Target, a DUF2513 domain-containing protein from Ignavibacteriota: MKRDYDLIRFILIDVEADVDEWSDAVNQQAKAEYDVINGHVELLVDHGELKYPTDNKGQYDVLIDGTWIPSLCKLTMEGHDLLGNIRNPSIFKKIKQKVENIGGQVSLEIFKTVAAETFKSAVGIS

Starting nanobody: QVQLQESGGGLVQAGGSLRLSCAVSGITVSNYVMYWYRQAPGKQRELVAIIYKKGIIKYADSAKGRFTISRDNTKNTVYLQMDNLKPEDTAVYYCNALDPDGAYWGQGTQVTVSS

This is the structural model for those sequences.
């Protein structure tokens, strides 16, 4: 699955807002392809930026059709930190430019590192 | 201590109505995604209706037009009004509460619709 970091940013914003349904920004970015949205949510949950309830067998409690419900997602500390680094559109544009200069498709861990470094540089925080 | 208690099931003639109640203690229902599902013998669990935290409601196709989910935050109770009941609606009906931290289940209430 290609990672869409614009979509990731919109998903994190929606989860922070505790929306009942994914926003127009999420749906437009994913071109209303729900498997794309669900795949990115699962990536973020597996990687630890989001939390989602599990059943008594430890499996994610998604709907029978595989749908992840936005209001059942919660930002973890890692998710809050990532969102804090990428929320600002001007800083996010710089982060994407740096990722493109590295070769375009980077792991989420590399993306998070570039995001944190770019954010700290932009706001002068050590 | 969290408890979900379903009630209102029973035997009813086809074309009749029942109102199921899910009385909840230990949590506030408006902070949770609340839903009803049902399971008939030999069948998989079937979603019936969902009421989301901010009040958006969705129905399974089998329930649309006949069933109504509602929430009374002052009584901390979720309802399922079931109208124009059919024999294929016969099942155990369960109430669930989910949030990011976990899930709570009721014990279920039997609905039997005779022809």
């Amino acid at each position: 699955m290609k990672r869409d970091y614009d979509l990731i940013r919109f998903i994190l914003i929606d989860v922070e807002a505790d929306v009942d349904e994914w926003s127009d920004a999420v749906n437009q970015q994913a071109k209303a392809e729900y498997d794309v949205i669900n795949g990115h949510v699962e990536l973020l949950v597996d990687h630890g930026e989001l939390k989602y309830p599990t059943d008594n067998k430890g499996q994610y409690d998604v709907l029978i059709d595989g749908t992840w419900i936005p209001s059942l997602c919660k930002l973890t500390m890692e998710g809050h930190d990532l969102l804090g680094n990428i929320r600002n559109p001007s800083i996010f544009k710089k982060i994407k430019q740096k990722v493109e200069n590295i070769g375009g498709q980077v792991s989420l861990e590399i993306f998070k590192t570039v995001a944190a470094e770019t954010f700290k540089s932009a706001v002068g925080i050590s | 201590q969290v408890q979900l208690q379903e009630s209102g099931g029973g035997l009813v003639q086809a074309g009749g109505s029942l109102r199921l109640s899910c009385a909840v203690s230990g949590i506030t229902v408006s902070n949770y995604v609340m839903y009803w599902y049902r399971q008939a013998p030999g069948k998989q669990r079937e979603l019936v209706a969902i009421i989301y935290k901010k009040g958006i409601i969705k129905y399974a196709d089998s329930a649309k037009g006949r069933f109504t989910i509602s929430r009374d935050n002052t009584k901390n109770t979720v309802y399922l009004q079931m109208d124009n009941l059919k024999p294929e609606d016969t099942a155990v009906y369960y109430c669930n509460a989910l949030d990011p931290d976990g899930a709570y289940w009721g014990q279920g209430t039997q609905v039997t619709v005779s022809s």

The site combined target loops with short helical stretches. The binder's CDR2 lay against an acidic patch (target Asp18, Asp20 and Glu21), while CDR3 met target Leu72, Lys51 and Lys74. Numbering is sequential along each chain rather than by antibody convention.

All structures and effects on binding were computed, not measured in a laboratory. Each mutant carried binder replacements made in the parent sequence, the best design up to that point.

## Mutant 1

Y52W/I56V altered two CDR2 residues: Tyr52 lay against target Asp20 and Ile69, and Ile56 against Asp20 and Glu21. Introduced into this binder, the pair was a large predicted setback. No reliable complex emerged, and both were discarded. Tryptophan may have been too bulky, although neither replacement was tested alone.

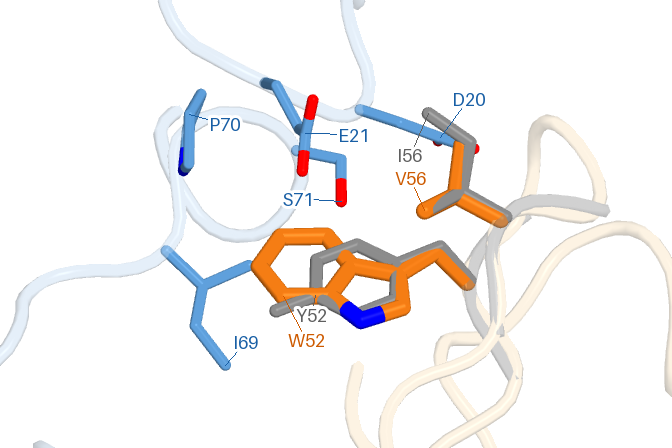
Y52W/I56V overlaid on the parent's pose near target Asp20, Glu21 and Ile69, with old side chains gray, new ones orange and target residues blue. Each close-up shows one of several predicted models, with close polar atoms joined by dashes; the text goes by what most predictions agree on, which may be fewer bonds.

## Mutant 2

D99Y replaced a CDR3 aspartate that only grazed target Pro53 and Leu72. Carrying it, the binder was severely impaired in predicted binding and could not be placed reliably. Such faint contacts did not explain the loss.

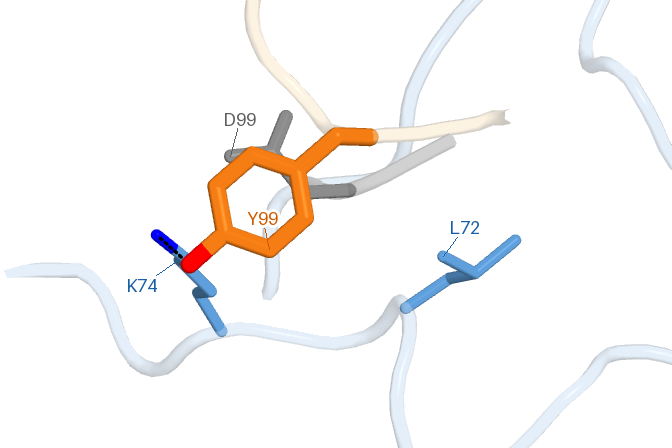
D99Y near target Leu72 and Lys74.

## Mutant 3

Y52F/P100R removed the hydroxyl of Tyr52, beside target Asp20 and Ile69, and the proline resting on target Leu72 and Lys74. Against the parent sequence, this was predicted to leave a far poorer binder, with no dependable binding mode. Arginine may have loosened CDR3 or repelled Lys74, but its effect was not isolated.

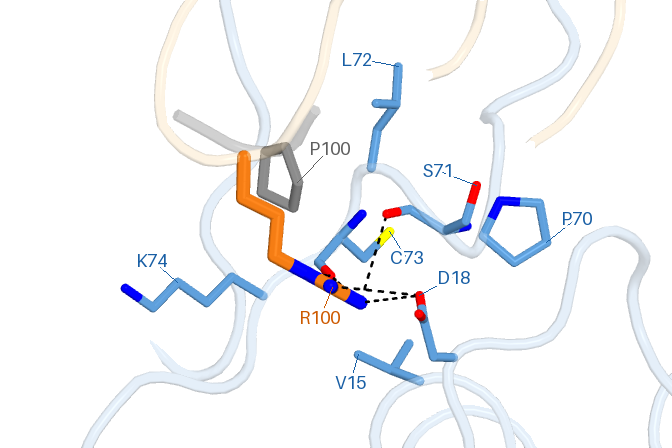
P100R near target Leu72, Cys73 and Lys74.

## Mutant 4

D99K reversed the charge of Asp99, on the fringe of target Pro53 and Leu72. Predicted binding worsened sharply, and the binder's placement became uncertain. With tyrosine also disfavored, the aspartate may have supported CDR3's shape or complemented the target's nearby lysines.

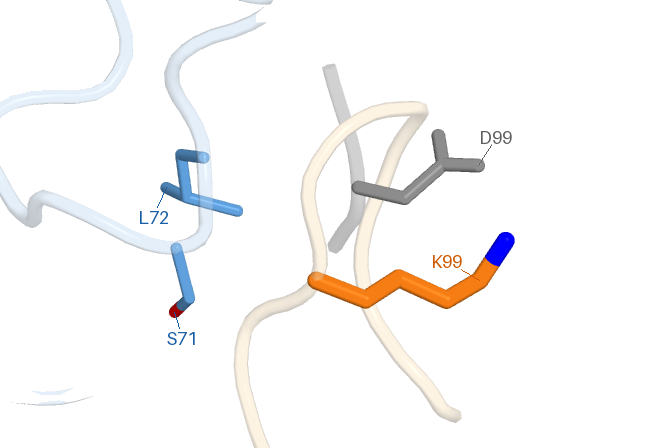
D99K near target Ser71 and Leu72.

## Mutant 5

Y52Q/A103K replaced the ring against target Asp20 and Ile69 and a CDR3 alanine that brushed target Asp61. The pair produced a predicted gain in binding and entered the parent sequence. Gln52 stayed against Asp20 and hydrogen-bonded to target Ser71, while Lys103 formed a salt bridge with Asp61 and a hydrogen bond to the target's Thr54 backbone. Either replacement's polar contacts could have outweighed the loss of binder Ile50's contact with target Leu63.

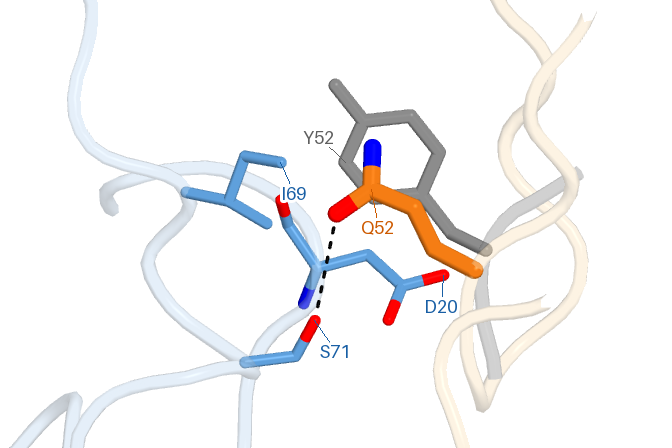
Y52Q near target Asp20, Ile69 and Ser71.

## Mutant 6

Q52P/L98E replaced Gln52, which met target Asp20 and Ser71, and Leu98, which covered target Pro53 and Leu72. The combination was a major setback for modelled binding and yielded no credible complex. Proline could have distorted CDR2, or glutamate could have put an unfavorable charge against a nonpolar surface.

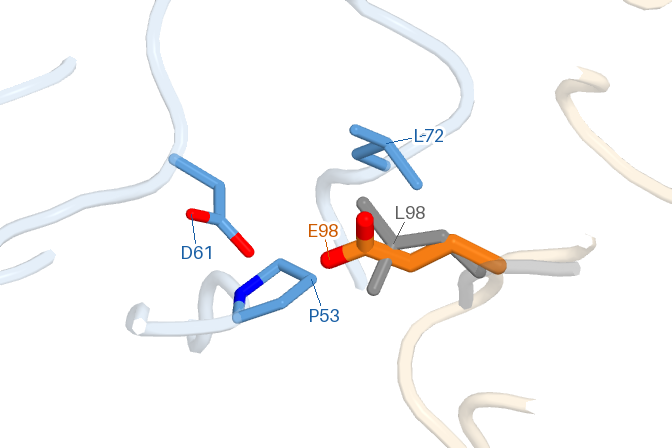
L98E near target Pro53, Asp61 and Leu72.

## Mutant 7

I56T changed the isoleucine that lay against target Asp20 and Glu21 and bonded to Asp20 through its backbone. Carrying threonine, the binder was improved in predicted binding and became the parent sequence. Thr56 kept those contacts and added a hydrogen bond to Asp20. A smaller, less hydrophobic side chain probably suited the acidic surface.

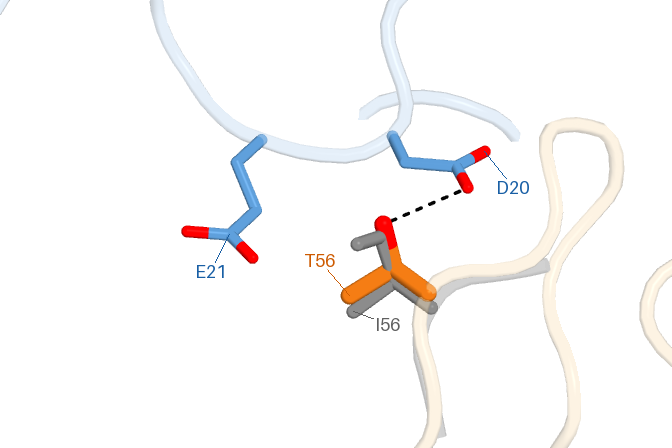
I56T beside target Asp20 and Glu21.

## Mutant 8

Y35F/T56A removed hydroxyls from Tyr35, which skimmed target Ile69 and Leu72, and Thr56, which bonded to target Asp20. The pair was predicted to make a better binder, and both were retained. Phe35 settled against Ile69, a suitable nonpolar partner, while Ala56 kept the backbone bond and its contacts with Asp20 and Glu21. Threonine's extra bond thus appeared dispensable, although credit could not be divided.

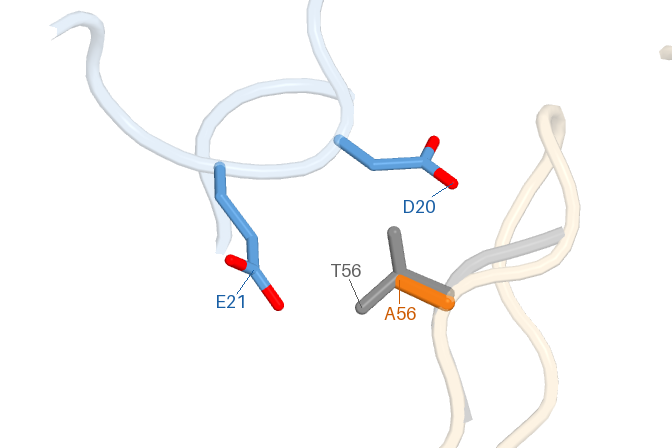
T56A beside target Asp20 and Glu21.

## Mutant 9

A56T/L98A restored threonine beside target Asp20 and Glu21 and shortened the leucine on target Pro53 and Leu72. Predicted binding held, and the parent sequence was kept. Thr56 regained its hydrogen bond, whereas Ala98 scarcely reached Leu72. Binder Pro100 and Lys103 gained packing against target Cys73 and Asp61, respectively, which may have compensated.

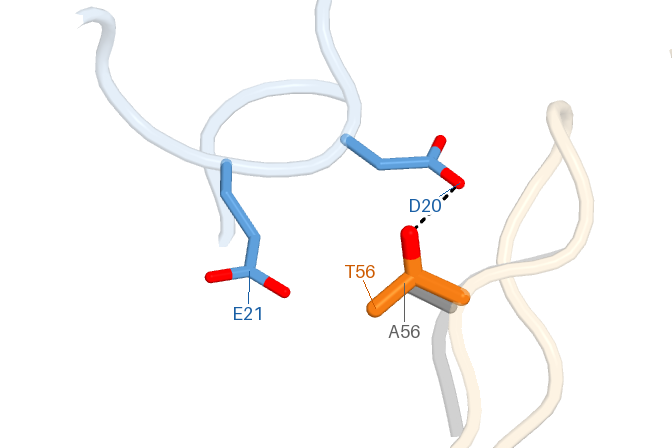
A56T beside target Asp20 and Glu21.

## Mutant 10

F35L/D101Y replaced Phe35, on target Ile69, and Asp101, which formed salt bridges with target Lys51 and Lys74. The pair produced a predicted loss in binding. Tyr101 lay against both lysines without balancing their charge, a plausible cause. Leu35 met target Val62 instead of Ile69, binder Ile50 left target Leu63, and binder Leu47, Ile50 and Lys58 reached target Ile64.

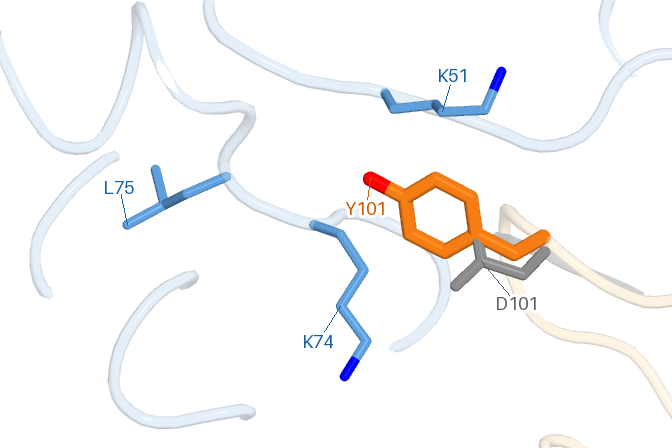
D101Y near target Lys51 and Lys74.

## Mutant 11

V33L/Q52D enlarged the valine on target Leu72 and acidified Gln52, which now lay against target Asp20 and Ile69. Together they were a severe predicted setback, leaving the complex poorly defined. Repulsion from Asp20 and crowding at Leu72 were both possible.

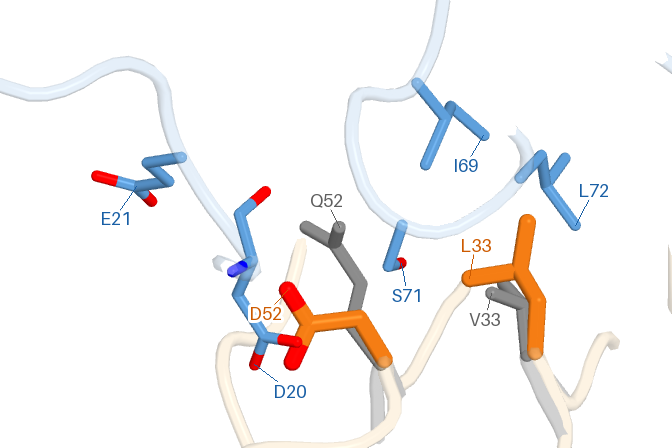
V33L/Q52D overlaid on the parent's pose near target Asp20, Ile69 and Leu72.

## Mutant 12

K103R exchanged the lysine paired with target Asp61 for another basic residue. The binder was essentially unchanged in predicted binding, and lysine was kept. Arginine formed the same salt bridge, suggesting that either positive group served.

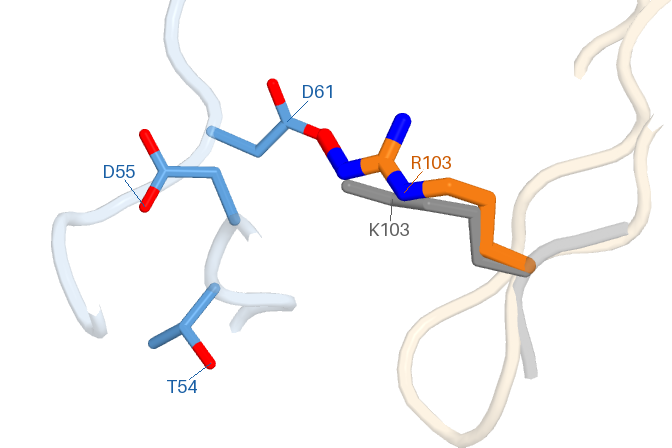
K103R near target Thr54, Asp55 and Asp61.

## Mutant 13

A56L/D99A enlarged Ala56, beside target Asp20 and Glu21, and trimmed Asp99, at the edge of target Pro53 and Leu72. The result was predicted to be a poorer binder. Contacts at both positions persisted and offered no explanation, although both a large hydrophobic residue at 56 and removal of Asp99 had been disfavored earlier.

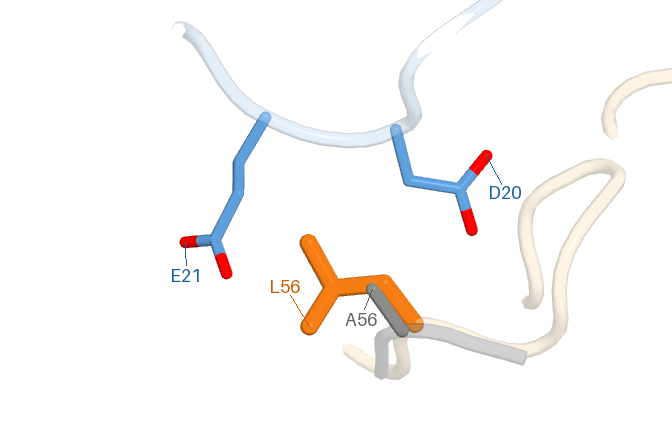
A56L beside target Asp20 and Glu21.

## Mutant 14

F35G/D101T removed the ring on target Ile69 and the carboxylate bridging target Lys51 and Lys74. Modelled binding worsened. Gly35 made no lasting contact and Thr101 only brushed Lys51. These losses apparently outweighed new contacts from binder Lys54 to the target's Asp18 backbone and binder Lys58 to Ile69.

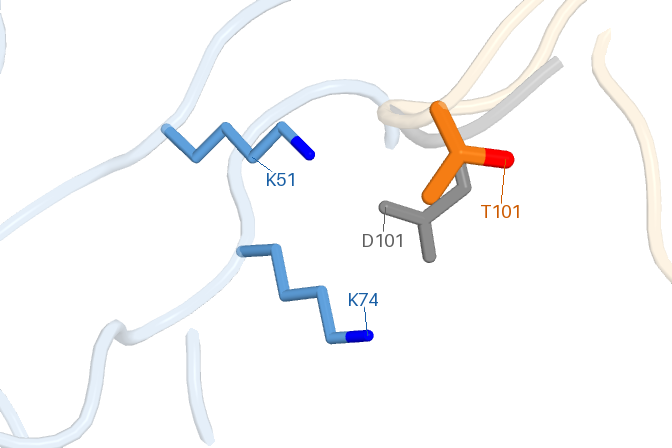
D101T near target Lys51 and Lys74.

## Mutant 15

G55A/L98A altered Gly55, whose backbone bonded to target Asp20, and Leu98, on target Pro53 and Leu72. The pair produced no net change in predicted binding and was not adopted. Ala55 preserved the backbone bond, while Ala98 again only grazed Leu72, suggesting that the leucine's packing contributed little.

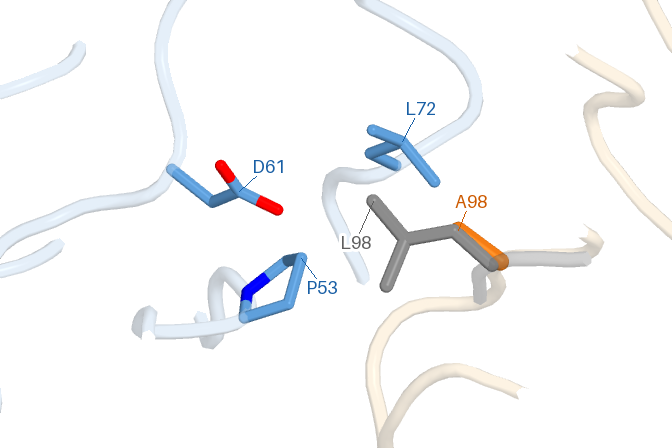
L98A near target Pro53, Asp61 and Leu72.

## Mutant 16

A56I/D101S returned isoleucine to the position beside target Asp20 and Glu21 and removed the acid paired with target Lys51 and Lys74. This was a setback for predicted binding. Ile56 made the same contacts as alanine, while Ser101 had no stable partner. Both the lost salt bridges and the added hydrophobic bulk may have contributed.

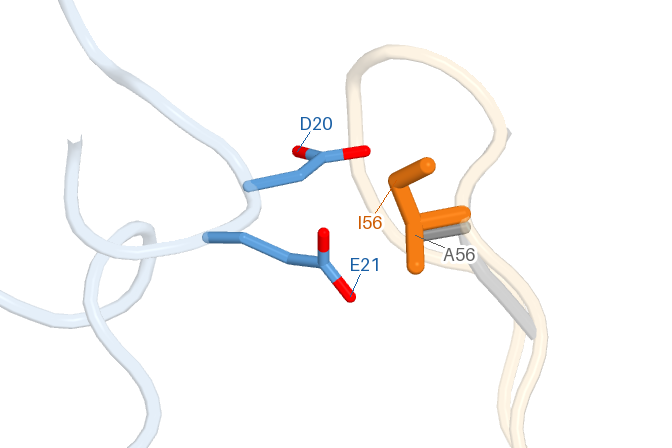
A56I beside target Asp20 and Glu21.

## Mutant 17

D99N/D101L neutralized Asp99, marginally in contact with target Pro53 and Leu72, and Asp101, the partner of target Lys51 and Lys74. Carrying both, the binder was impaired in predicted binding. Asn99 remained peripheral and Leu101 disengaged, while binder Leu98 gained contact with target Asp61. Lost charge pairing was again a likely cause.

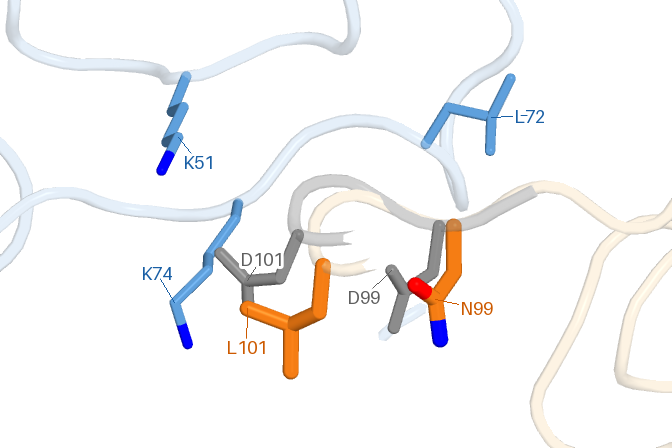
D99N/D101L near target Lys51, Leu72 and Lys74.

## Final design and target preferences

The best design was mutant 8, carrying Y35F/Y52Q/I56A/A103K. It was predicted to bind far better than the starting nanobody, with a confidently modelled interface.

Final sequence: QVQLQESGGGLVQAGGSLRLSCAVSGITVSNYVMFWYRQAPGKQRELVAIIQKKGAIKYADSAKGRFTISRDNTKNTVYLQMDNLKPEDTAVYYCNALDPDGKYWGQGTQVTVSS

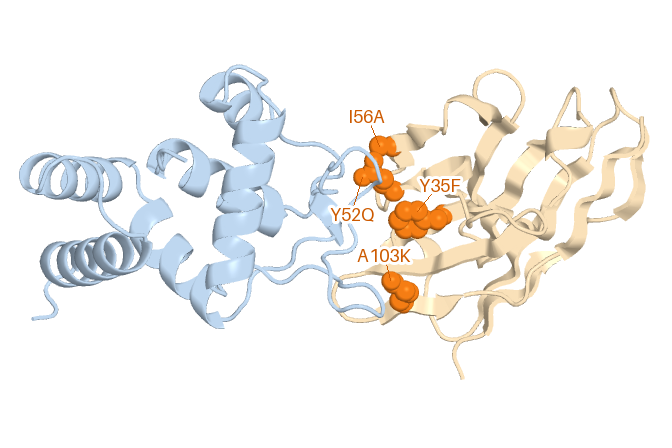
The final complex, with the target pale blue, the binder pale orange and side chains differing from the start as orange spheres.

The predictions favored a binder whose CDR2 backbone, from Lys53 to Ala56, hydrogen-bonded to target Asp20, with Lys53 also pairing with target Asp18. Glutamine was the favored residue at binder position 52, and alanine or threonine at 56. Binder Val33, Phe35, Ile50 and Pro100 supplied nonpolar contacts to target Leu63, Ile69 and Leu72, while position 98 tolerated alanine. In CDR3, the predictions favored Asp101 opposite target Lys51 and Lys74, lysine or arginine at 103 opposite target Asp61, and Asp99 despite its scant contacts.

The clearest changes to avoid were tyrosine and lysine at binder position 99. On evidence from double mutants only, the predictions also disfavored losing Asp101 or Phe35, glutamate at 98, arginine at 100, leucine at 33, and tryptophan, phenylalanine, proline or aspartate at 52. Large hydrophobic residues at 56, beside the acidic patch, were likewise disfavored.